Biochemist: The target is a winged helix-turn-helix DNA-binding protein from Natranaerovirga.

Its sequence is: MDRELQILSLIEENGQITQRELSKETGLALGTINNALQKLIYEGFINVVQENPRSINYLITIKGKVYKAKCYSNLIETSYDIITSFKSDIKECINTLIIEGKNNILLYGEQNNIFRLVKMNLIEASRVHKIDYKVINELPKHIDSNTIVLIWHAQMDKKVIKKEGIYNILLDWDRHQKNRVTSAL

The starting minibinder is: SSFFLQAIVFAFAASGASKKGNKKSTVSFLERVIKKLKRRDGGDEEVKKVISDLELLAFLIKFRKN

Backbone model:
């Protein structure tokens, strides 16, 4: 799906694009590109027009444009599911921590978009619940029973990841997603 | 729900005349869309929210591929 969408998009932008250029742009092997193009021609999604051996034009058909739109729709739905599931997991994480009596939440990590999303959810939760949060630059030596450290990094010392009182939102979300994909397949 | 879909469709339509050499991954496509939206961002809060969501999406996709 993504492979065919990329190829159709590149052809629509430049009908004179070569198979080597498609290979460069997609990162796919040249043989893979050739097979994909033969499939798209067979399905009627593209036509080939060759005026001479040095000039090959690929023309997307109406059927190809409809198929491309379906591929985009699928990409948008998958993308929405990824975003929605991640935002839902952050909310569920915070709700679970509150139920467990965690009222002192320490944020450790790069202040990226994940940080902003976590912070926004903590602000919202603090309107109803008695919780505090604080950004930290170093992991604490001791973590009290009412305290939790939230992290969102893939690259952490395994000892840190397994330490009680530290919760990795990103790895937990990834685990939930892998379980969903396995169940669907 | 619909605002995220509308933002992607709008950004794609606005890039319909996009330059030769589309990137080979979904991440490269998203980064291109994000750049276009940032150029058109006149301080609109809905556009800023869409940009933030697209940046998060690109990050999560990169993470899952690694």
């Amino acid at each position: 799906m993504d492979r065919e969408l990329q190829i159709l998009s590149l052809i629509e932008e430049n009908g004179q694009i070569t198979q080597r250029e498609l290979s460069k742009e997609t990162g796919l092997a040249l043989g893979t590109i050739n097979n994909a193009l033969q499939k798209l021609i067979y399905e009627g999604f593209i036509n080939v027009v060759q005026e001479n051996p040095r000039s090959i034009n690929y023309l997307i058909t109406i059927k190809g444009k409809v198929y491309k739109a379906k591929c985009y729709s699928n990409l948008i739905e998958t993308s929405y599911d990824i975003i929605t599931s991640f935002k839902s997991d952050i909310k569920e994480c915070i709700n679970t921590l509150i139920i467990e009596g965690k009222n002192n939440i320490l944020l450790y990590g790069e202040q990226n978009n994940i940080f902003r999303l976590v912070k926004m959810n903590l602000i919202e939760a603090s309107r109803v619940h008695k919780i505090d949060y604080k950004v930290i630059n170093e992991l604490p030596k001791h973590i009290d029973s009412n305290t939790i450290v939230l992290i969102w990094h893939a690259q952490m010392d395994k000892k840190v990841i397994k330490k009680e009182g530290i919760y990795n939102i990103l790895l937990d979300w990834d685990r939930h997603q892998k379980n969903r994909v396995t169940s669907a397949l | 729900s619909s605002f995220f879909l509308q933002a992607i469709v709008f950004a794609f339509a606005a890039s319909g005349a996009s330059k030769k050499g589309n990137k080979k991954s979904t991440v490269s496509f998203l980064e291109r869309v994000i750049k276009k939206l940032k150029r058109r961002d006149g301080g609109d809060e809905e556009v800023k929210k869409v940009i933030s969501d697209l940046e998060l999406l690109a990050f999560l996709i990169k993470f899952r591929k690694n």

Structural biologist: Every structure and binding outcome we discuss is computed rather than measured.

Biochemist: What does Leu60→Met do in the binder's third helix?

Structural biologist: The starting binder has no reliable placement on the target, so Leu60 has no assignable partners. The mutant underperforms in silico. It cannot be placed either, so contacts offer no explanation. The starting design remains our baseline.

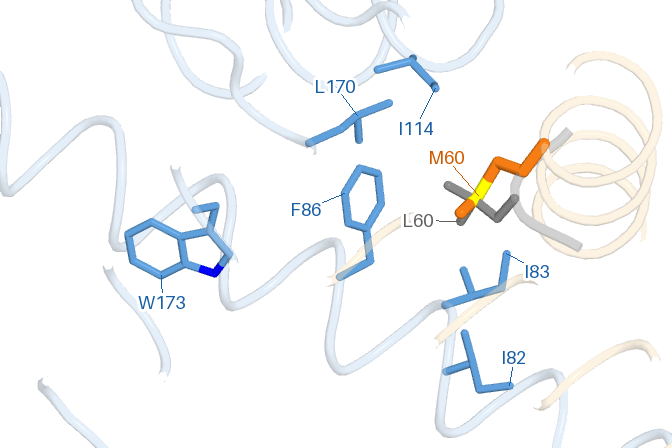
Leu60→Met, with the old side chain gray, the new one orange, and target residues including Phe86 and Trp173 blue. Dashes in these pictures mark polar contacts in a single prediction; the text goes by what most predictions agree on, which may be fewer bonds.

Biochemist: And Arg64→Leu, farther along that helix?

Structural biologist: Arg64 likewise has no assignable partners. This change is predicted to strengthen binding and joins the baseline. The binder now adopts a defined pose, with Leu64 against target Trp173. Leucine probably suits that aromatic surface better than a charged side chain does.

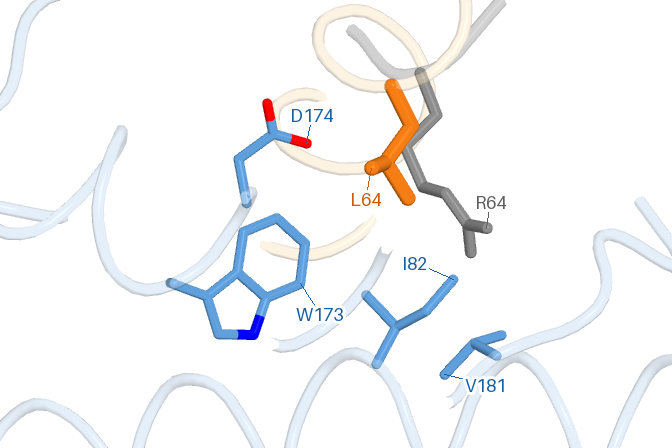
Arg64→Leu with target Ile82, Trp173, Asp174 and Val181.

Biochemist: What about Glu55→Lys with Leu64→Tyr?

Structural biologist: In helix 3, Glu55 hydrogen-bonds to target Asn113, while Leu64 meets target Trp173. The pair is predicted to weaken binding greatly and is dropped. The pose becomes uncertain. Either the charge reversal or the bulkier ring could be responsible.

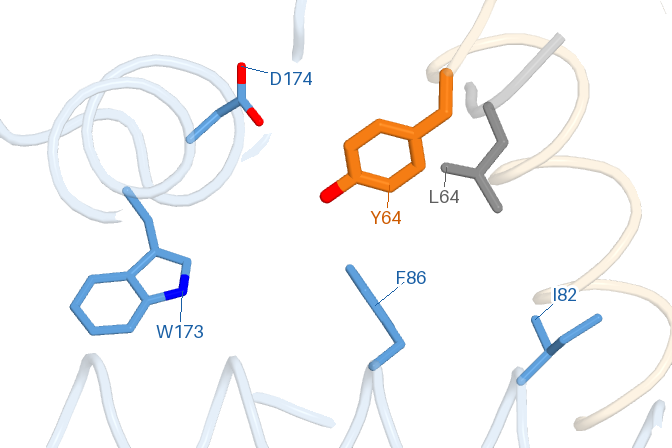
Leu64→Tyr with target Ile82, Phe86, Trp173 and Asp174.

Biochemist: How do Phe12→Met and Phe63→Glu fare?

Structural biologist: Phe12, in helix 1, touches target Leu75 and Ser79. Phe63, in helix 3, nestles among target Ala154, Leu170, Leu171, Trp173 and Asp174. The mutant underperforms in silico, so both phenylalanines stay. No dependable pose remains. A carboxylate in that largely nonpolar pocket is plausibly costly, though Met12 may contribute.

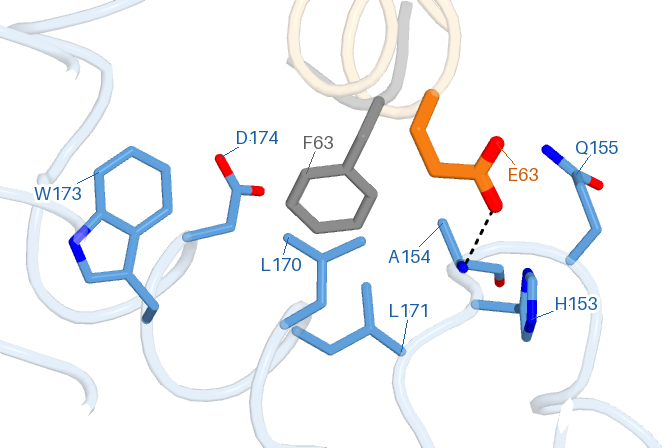
Phe63→Glu with target residues including Ala154, Leu170, Leu171 and Trp173.

Biochemist: And Phe4→Gln with Lys23→Met?

Structural biologist: Phe4, in helix 1, rests against target Tyr80 and Ile83; Lys23, in helix 2, has no consistent partner. Predicted binding is essentially unchanged, and the baseline stands. Neither new residue holds a contact, the pose shifts, and binder Leu57 leaves target Ile83. The Phe4 contacts appear dispensable.

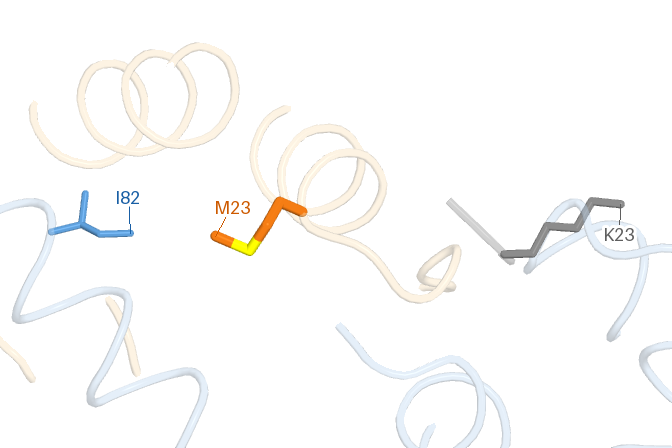
Lys23→Met with target Ile82, the old binder overlaid on the new pose.

Biochemist: What happens with Ser15→Leu in helix 1?

Structural biologist: Ser15 makes no lasting target contact. The change is predicted to boost binding greatly and is carried forward. Leu15 reaches target Leu5, Gln6 and Tyr72, probably burying nonpolar surface that serine cannot. As the pose shifts, binder Lys24 meets target Glu25 and Thr26, and binder Thr26 hydrogen-bonds to target Asp2. Binder Phe4 and Val9 lose target Ile83 and Ile76, respectively.

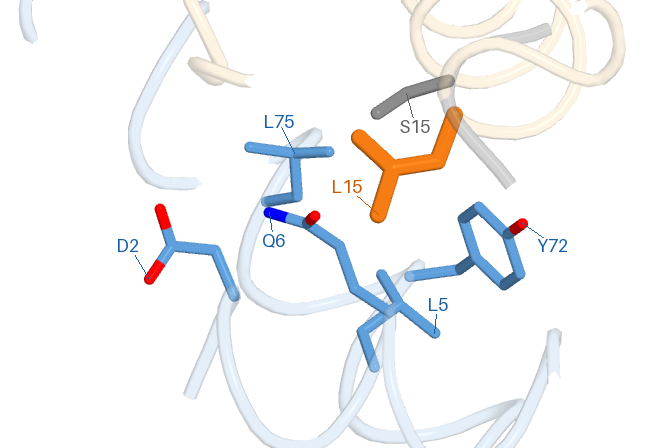
Ser15→Leu with target Asp2, Leu5, Gln6, Tyr72 and Leu75.

Biochemist: What about Ala7→Tyr plus Lys65→Asn?

Structural biologist: Ala7, in helix 1, grazes target Ile76, and Lys65, in helix 3, grazes target Asp2. This mutant underperforms badly in silico and is set aside. Neither replacement finds a steady partner, and the binder shifts, separating its Leu15 from target Tyr72. Tyrosine may be too large here, but the two effects cannot be separated.

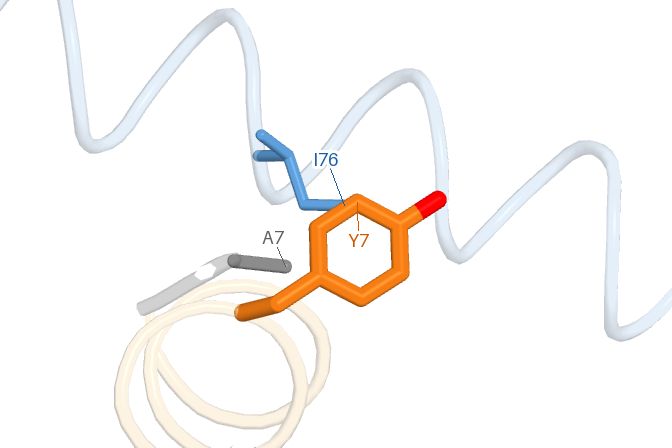
Ala7→Tyr with target Ile76.

Biochemist: And Phe59→Glu with Lys65→Ala?

Structural biologist: Phe59, in helix 3, lies against target Ile114 and Leu170, while Lys65 only brushes target Asp2. The mutant outperforms the baseline in silico and replaces it. Glu59 touches target Asn112 and Ile114; Ala65 has no regular partner. In the shifted pose, binder Phe10 gains target Tyr80 and a backbone hydrogen bond with target Ser79, and binder Ala11 meets target Leu75. Binder Leu15 loses target Tyr72, and binder Lys24 loses target Glu25 and Thr26. Reseating helix 1 may explain the gain, though neither change can claim it alone.

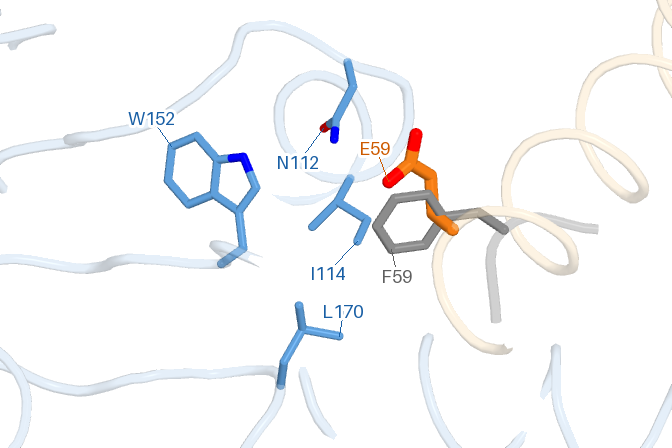
Phe59→Glu with target Asn112, Ile114, Trp152 and Leu170.

Biochemist: How does Ser18→Arg do alongside Arg40→Glu?

Structural biologist: Ser18, in a loop, skims target Ala184; Arg40, in helix 2, has no stable target contact. Together the changes are predicted to diminish binding sharply, so neither is kept. The binder can no longer be placed reliably, leaving the cause unclear.

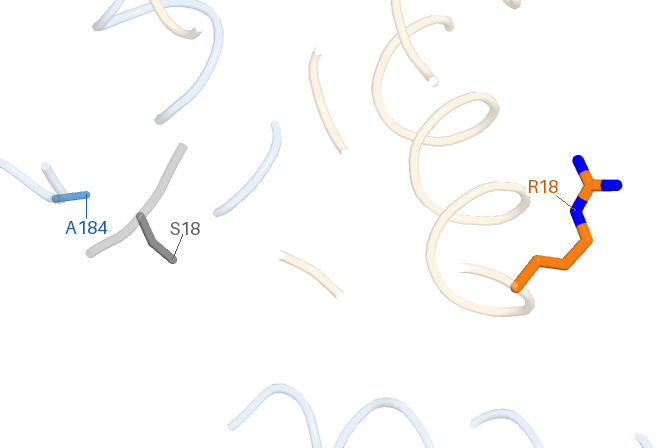
Ser18→Arg with target Ala184, the mutant overlaid on the earlier design's pose.

Biochemist: What does Leu15→Gln do?

Structural biologist: Leu15 now sits against target Asp2 and Leu75. Glutamine is predicted to weaken binding greatly, so leucine stays. Gln15 retains only target Leu75. With serine and glutamine both far behind leucine, this position seems to need a hydrophobic side chain.

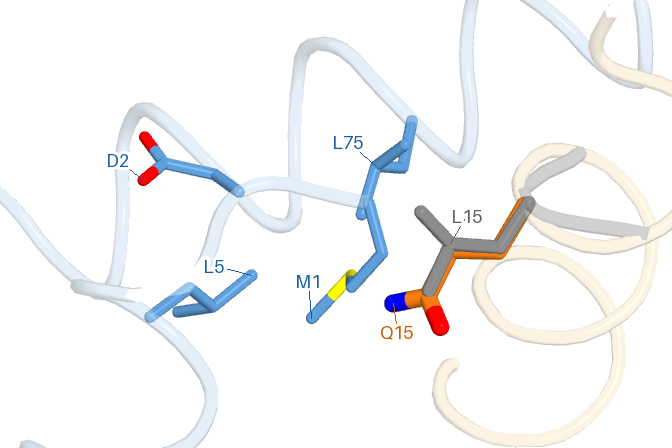
Leu15→Gln with target Met1, Asp2, Leu5 and Leu75.

Biochemist: And Ser18→Arg by itself?

Structural biologist: Ser18 has just its glancing contact with target Ala184. The mutant underperforms heavily in silico, and the baseline holds. Arg18 finds no steady partner. Binder Leu60 and Phe63 gain target Ile82 and Trp173, respectively, but binder Ala14 loses its backbone hydrogen bond with target Ser79, and binder Leu56 loses target Ile83. The harm may therefore be indirect.

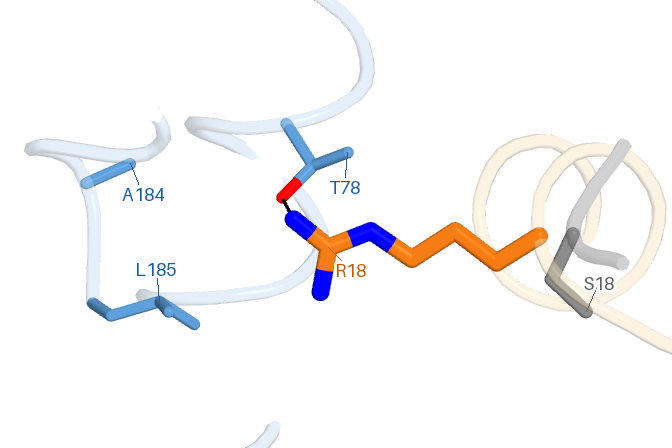
Ser18→Arg with target Thr78, Ala184 and Leu185.

Biochemist: Suppose Ser18→Arg comes with Leu56→Ile?

Structural biologist: Ser18 skims target Ala184, while Leu56, in helix 3, fits among target Ile83, Phe86, Lys87 and Leu117. The combination is predicted to diminish binding severely and is discarded. Arg18 reaches target Thr78 and Leu185, Ile56 contacts target Phe86, Asn113 and Ile114, and binder Ala14 again loses its hydrogen bond. Since Arg18 alone is costly, isoleucine's share is uncertain.

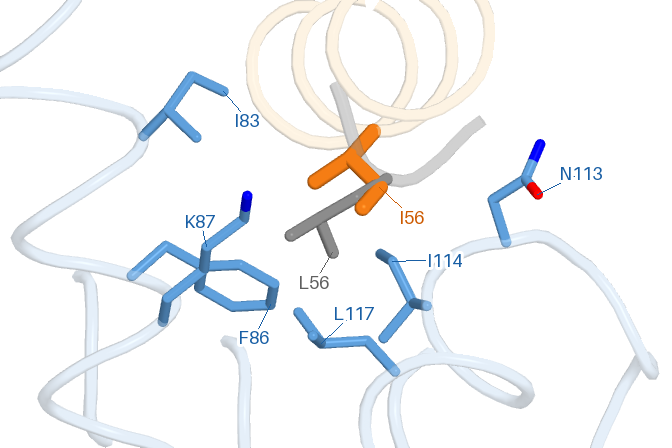
Leu56→Ile with target Ile83, Phe86, Lys87, Asn113, Ile114 and Leu117.

Biochemist: What about Ala11→His and Ala14→Val in helix 1?

Structural biologist: Ala11 touches target Tyr72 and Leu75. Ala14 touches target Leu75 and Thr78, besides its backbone bond with target Ser79. In silico, the mutant underperforms by a wide margin, so both alanines remain. No trustworthy pose emerges. This helix face probably lies too close to the target for one or both larger side chains.

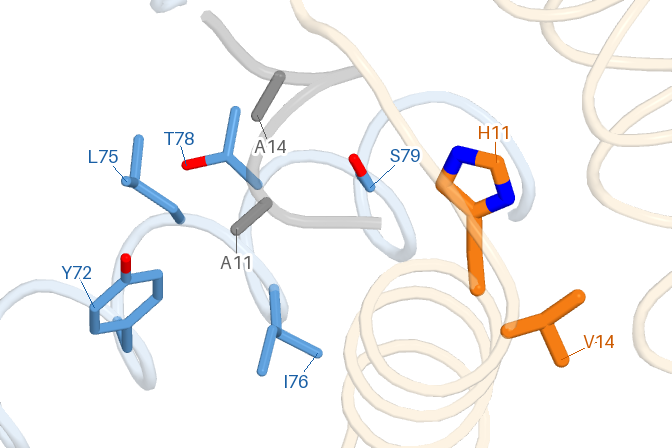
Ala11→His and Ala14→Val with target residues including Tyr72, Leu75, Thr78 and Ser79, the mutant overlaid on the earlier design's pose.

Biochemist: And Ala7→Lys with Leu56→Ile?

Structural biologist: Ala7 rests on target Ile76, and Leu56 on target Ile83, Phe86, Lys87 and Leu117. These changes are predicted to weaken binding greatly and are not adopted. Lys7 keeps target Ile76, Ile56 again moves toward target Asn113 and Ile114, and binder Ala14 loses its hydrogen bond. Isoleucine, branched near the backbone, may fit this pocket poorly, although it never appears alone.

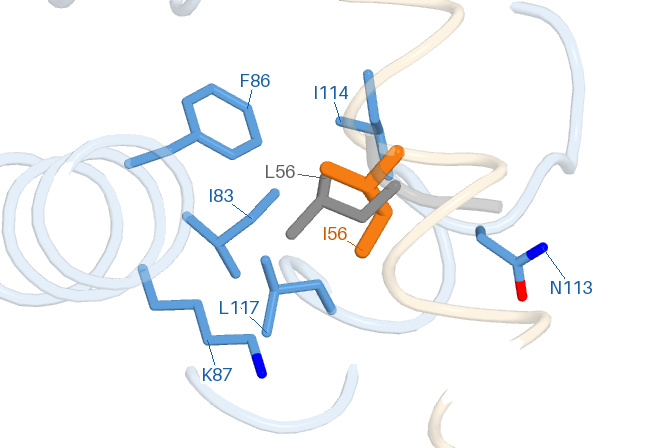
Leu56→Ile with target residues including Ile83, Phe86, Asn113 and Ile114.

Biochemist: How about Ser52→Leu and Leu60→Trp in helix 3?

Structural biologist: Ser52 makes side-chain and backbone hydrogen bonds with target Asn113; Leu60 lies against target Phe86 and Trp173. The mutant strongly underperforms in silico and is dropped. Leu52 touches target Lys87, Asn113, Ile114 and Leu117 without those bonds, and Trp60 meets target Ile82, Phe86 and Leu185. The pose shifts, costing binder Phe10 and Ala11 contacts. Lost hydrogen bonding, excess bulk or both could explain it.

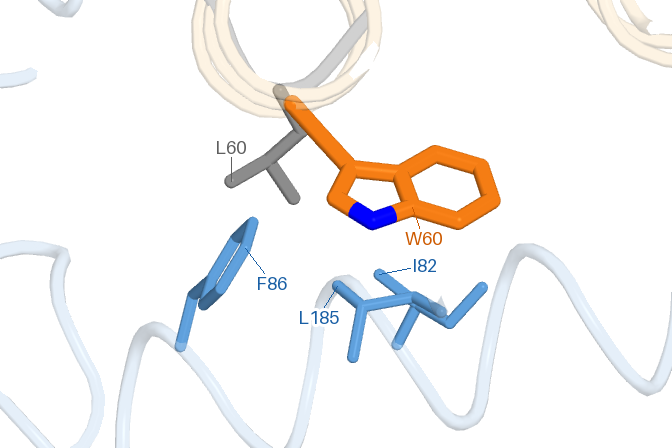
Leu60→Trp with target Ile82, Phe86 and Leu185, the old binder overlaid on the new pose.

Biochemist: What do Glu59→Phe and Leu64→Arg do together?

Structural biologist: Glu59 contacts target Asn112 and Ile114, and Leu64 contacts target Trp173 and Leu185. Restoring the original residues is predicted to diminish binding steeply, so the baseline stands. Phe59 meets target Ile114 and Leu170, while Arg64 touches target Trp173 and forms a salt bridge with target Asp174. However, the binder shifts and its Phe10 loses target Ser79 and Tyr80, which may outweigh the new bridge.

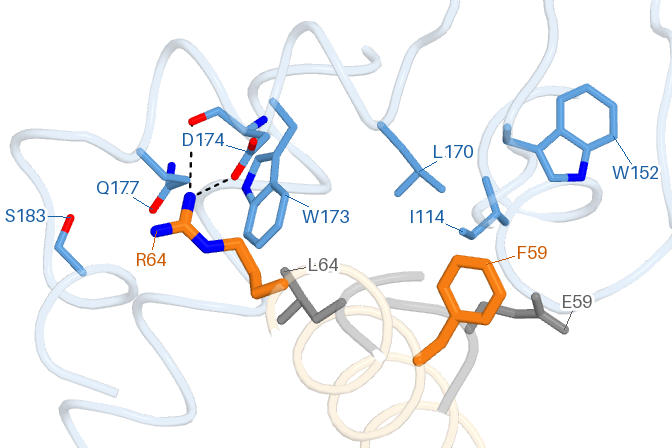
Leu64→Arg and Glu59→Phe with target residues including Ile114, Leu170, Trp173 and Asp174.

Biochemist: And Val9→Ala with Ser18→Arg?

Structural biologist: Val9, in helix 1, has no persistent target contact now, and Ser18 skims target Ala184. The pair is predicted to strengthen binding, and both changes are kept. Ala9 has no steady partner either, and Arg18 only brushes target Asp2, Leu75 and Ala184. Because Arg18 alone does so poorly, Ala9 makes the difference in its presence, but the contacts do not explain how.

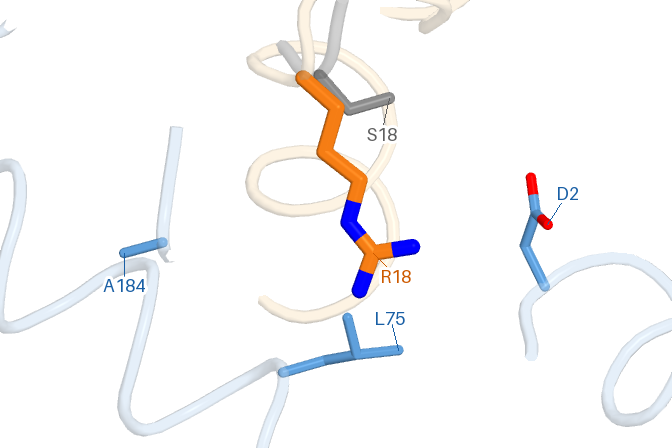
Ser18→Arg with target Asp2, Leu75 and Ala184.

Biochemist: Which design is best overall?

Structural biologist: That one, carrying Val9→Ala, Ser15→Leu, Ser18→Arg, Phe59→Glu, Arg64→Leu and Lys65→Ala. It far outperforms the start in silico, with a confidently predicted interface.

Its sequence is: SSFFLQAIAFAFAALGARKKGNKKSTVSFLERVIKKLKRRDGGDEEVKKVISDLELLAELIKFLAN

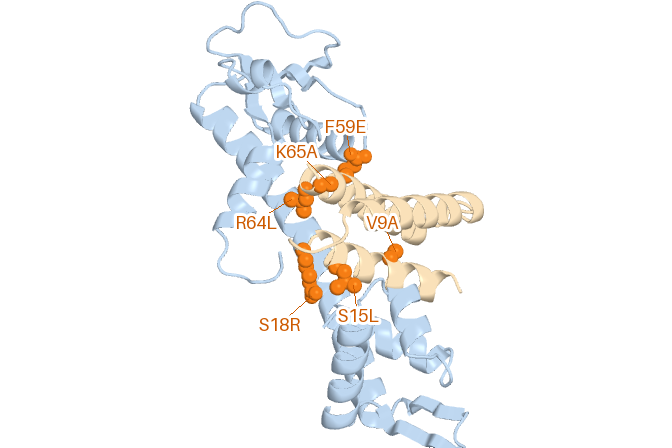
The whole final complex, with the target pale blue, the binder pale orange, and side chains that differ from the start as orange spheres.

Biochemist: So what does this target want from a binder?

Structural biologist: The predictions favor mostly nonpolar faces on helices 1 and 3. On helix 1, they favor aromatic Phe10 against target Ile76, Ser79 and Tyr80, small Ala11 and Ala14 close to target Leu75, and hydrophobic Leu15 beside them. On helix 3, Leu56, Leu57 and Leu60 cover the surface around target Ile83 and Phe86, Phe63 fills the pocket by target Leu170 and Leu171, and Leu64 covers target Trp173. Single changes support Leu15 and Leu64 most directly, and favor leucine over methionine at binder position 60.

Polar residues complete the modelled interface. Binder Ser52 hydrogen-bonds to target Asn113, binder Asp53 and Glu55 form salt bridges with target Lys87 and Arg116, binder Glu59 rests on target Ile114, and binder Asn66 hydrogen-bonds to target Ala154 and Gln155.

In the binder, the predictions argue against a polar residue at 15, arginine at 64, and Arg18 without Ala9. Less certainly, because the changes come in pairs, they disfavor extra bulk at 7, 11, 14, 60 and 64, leucine at 52, lysine at 55, isoleucine at 56 and glutamate at 63.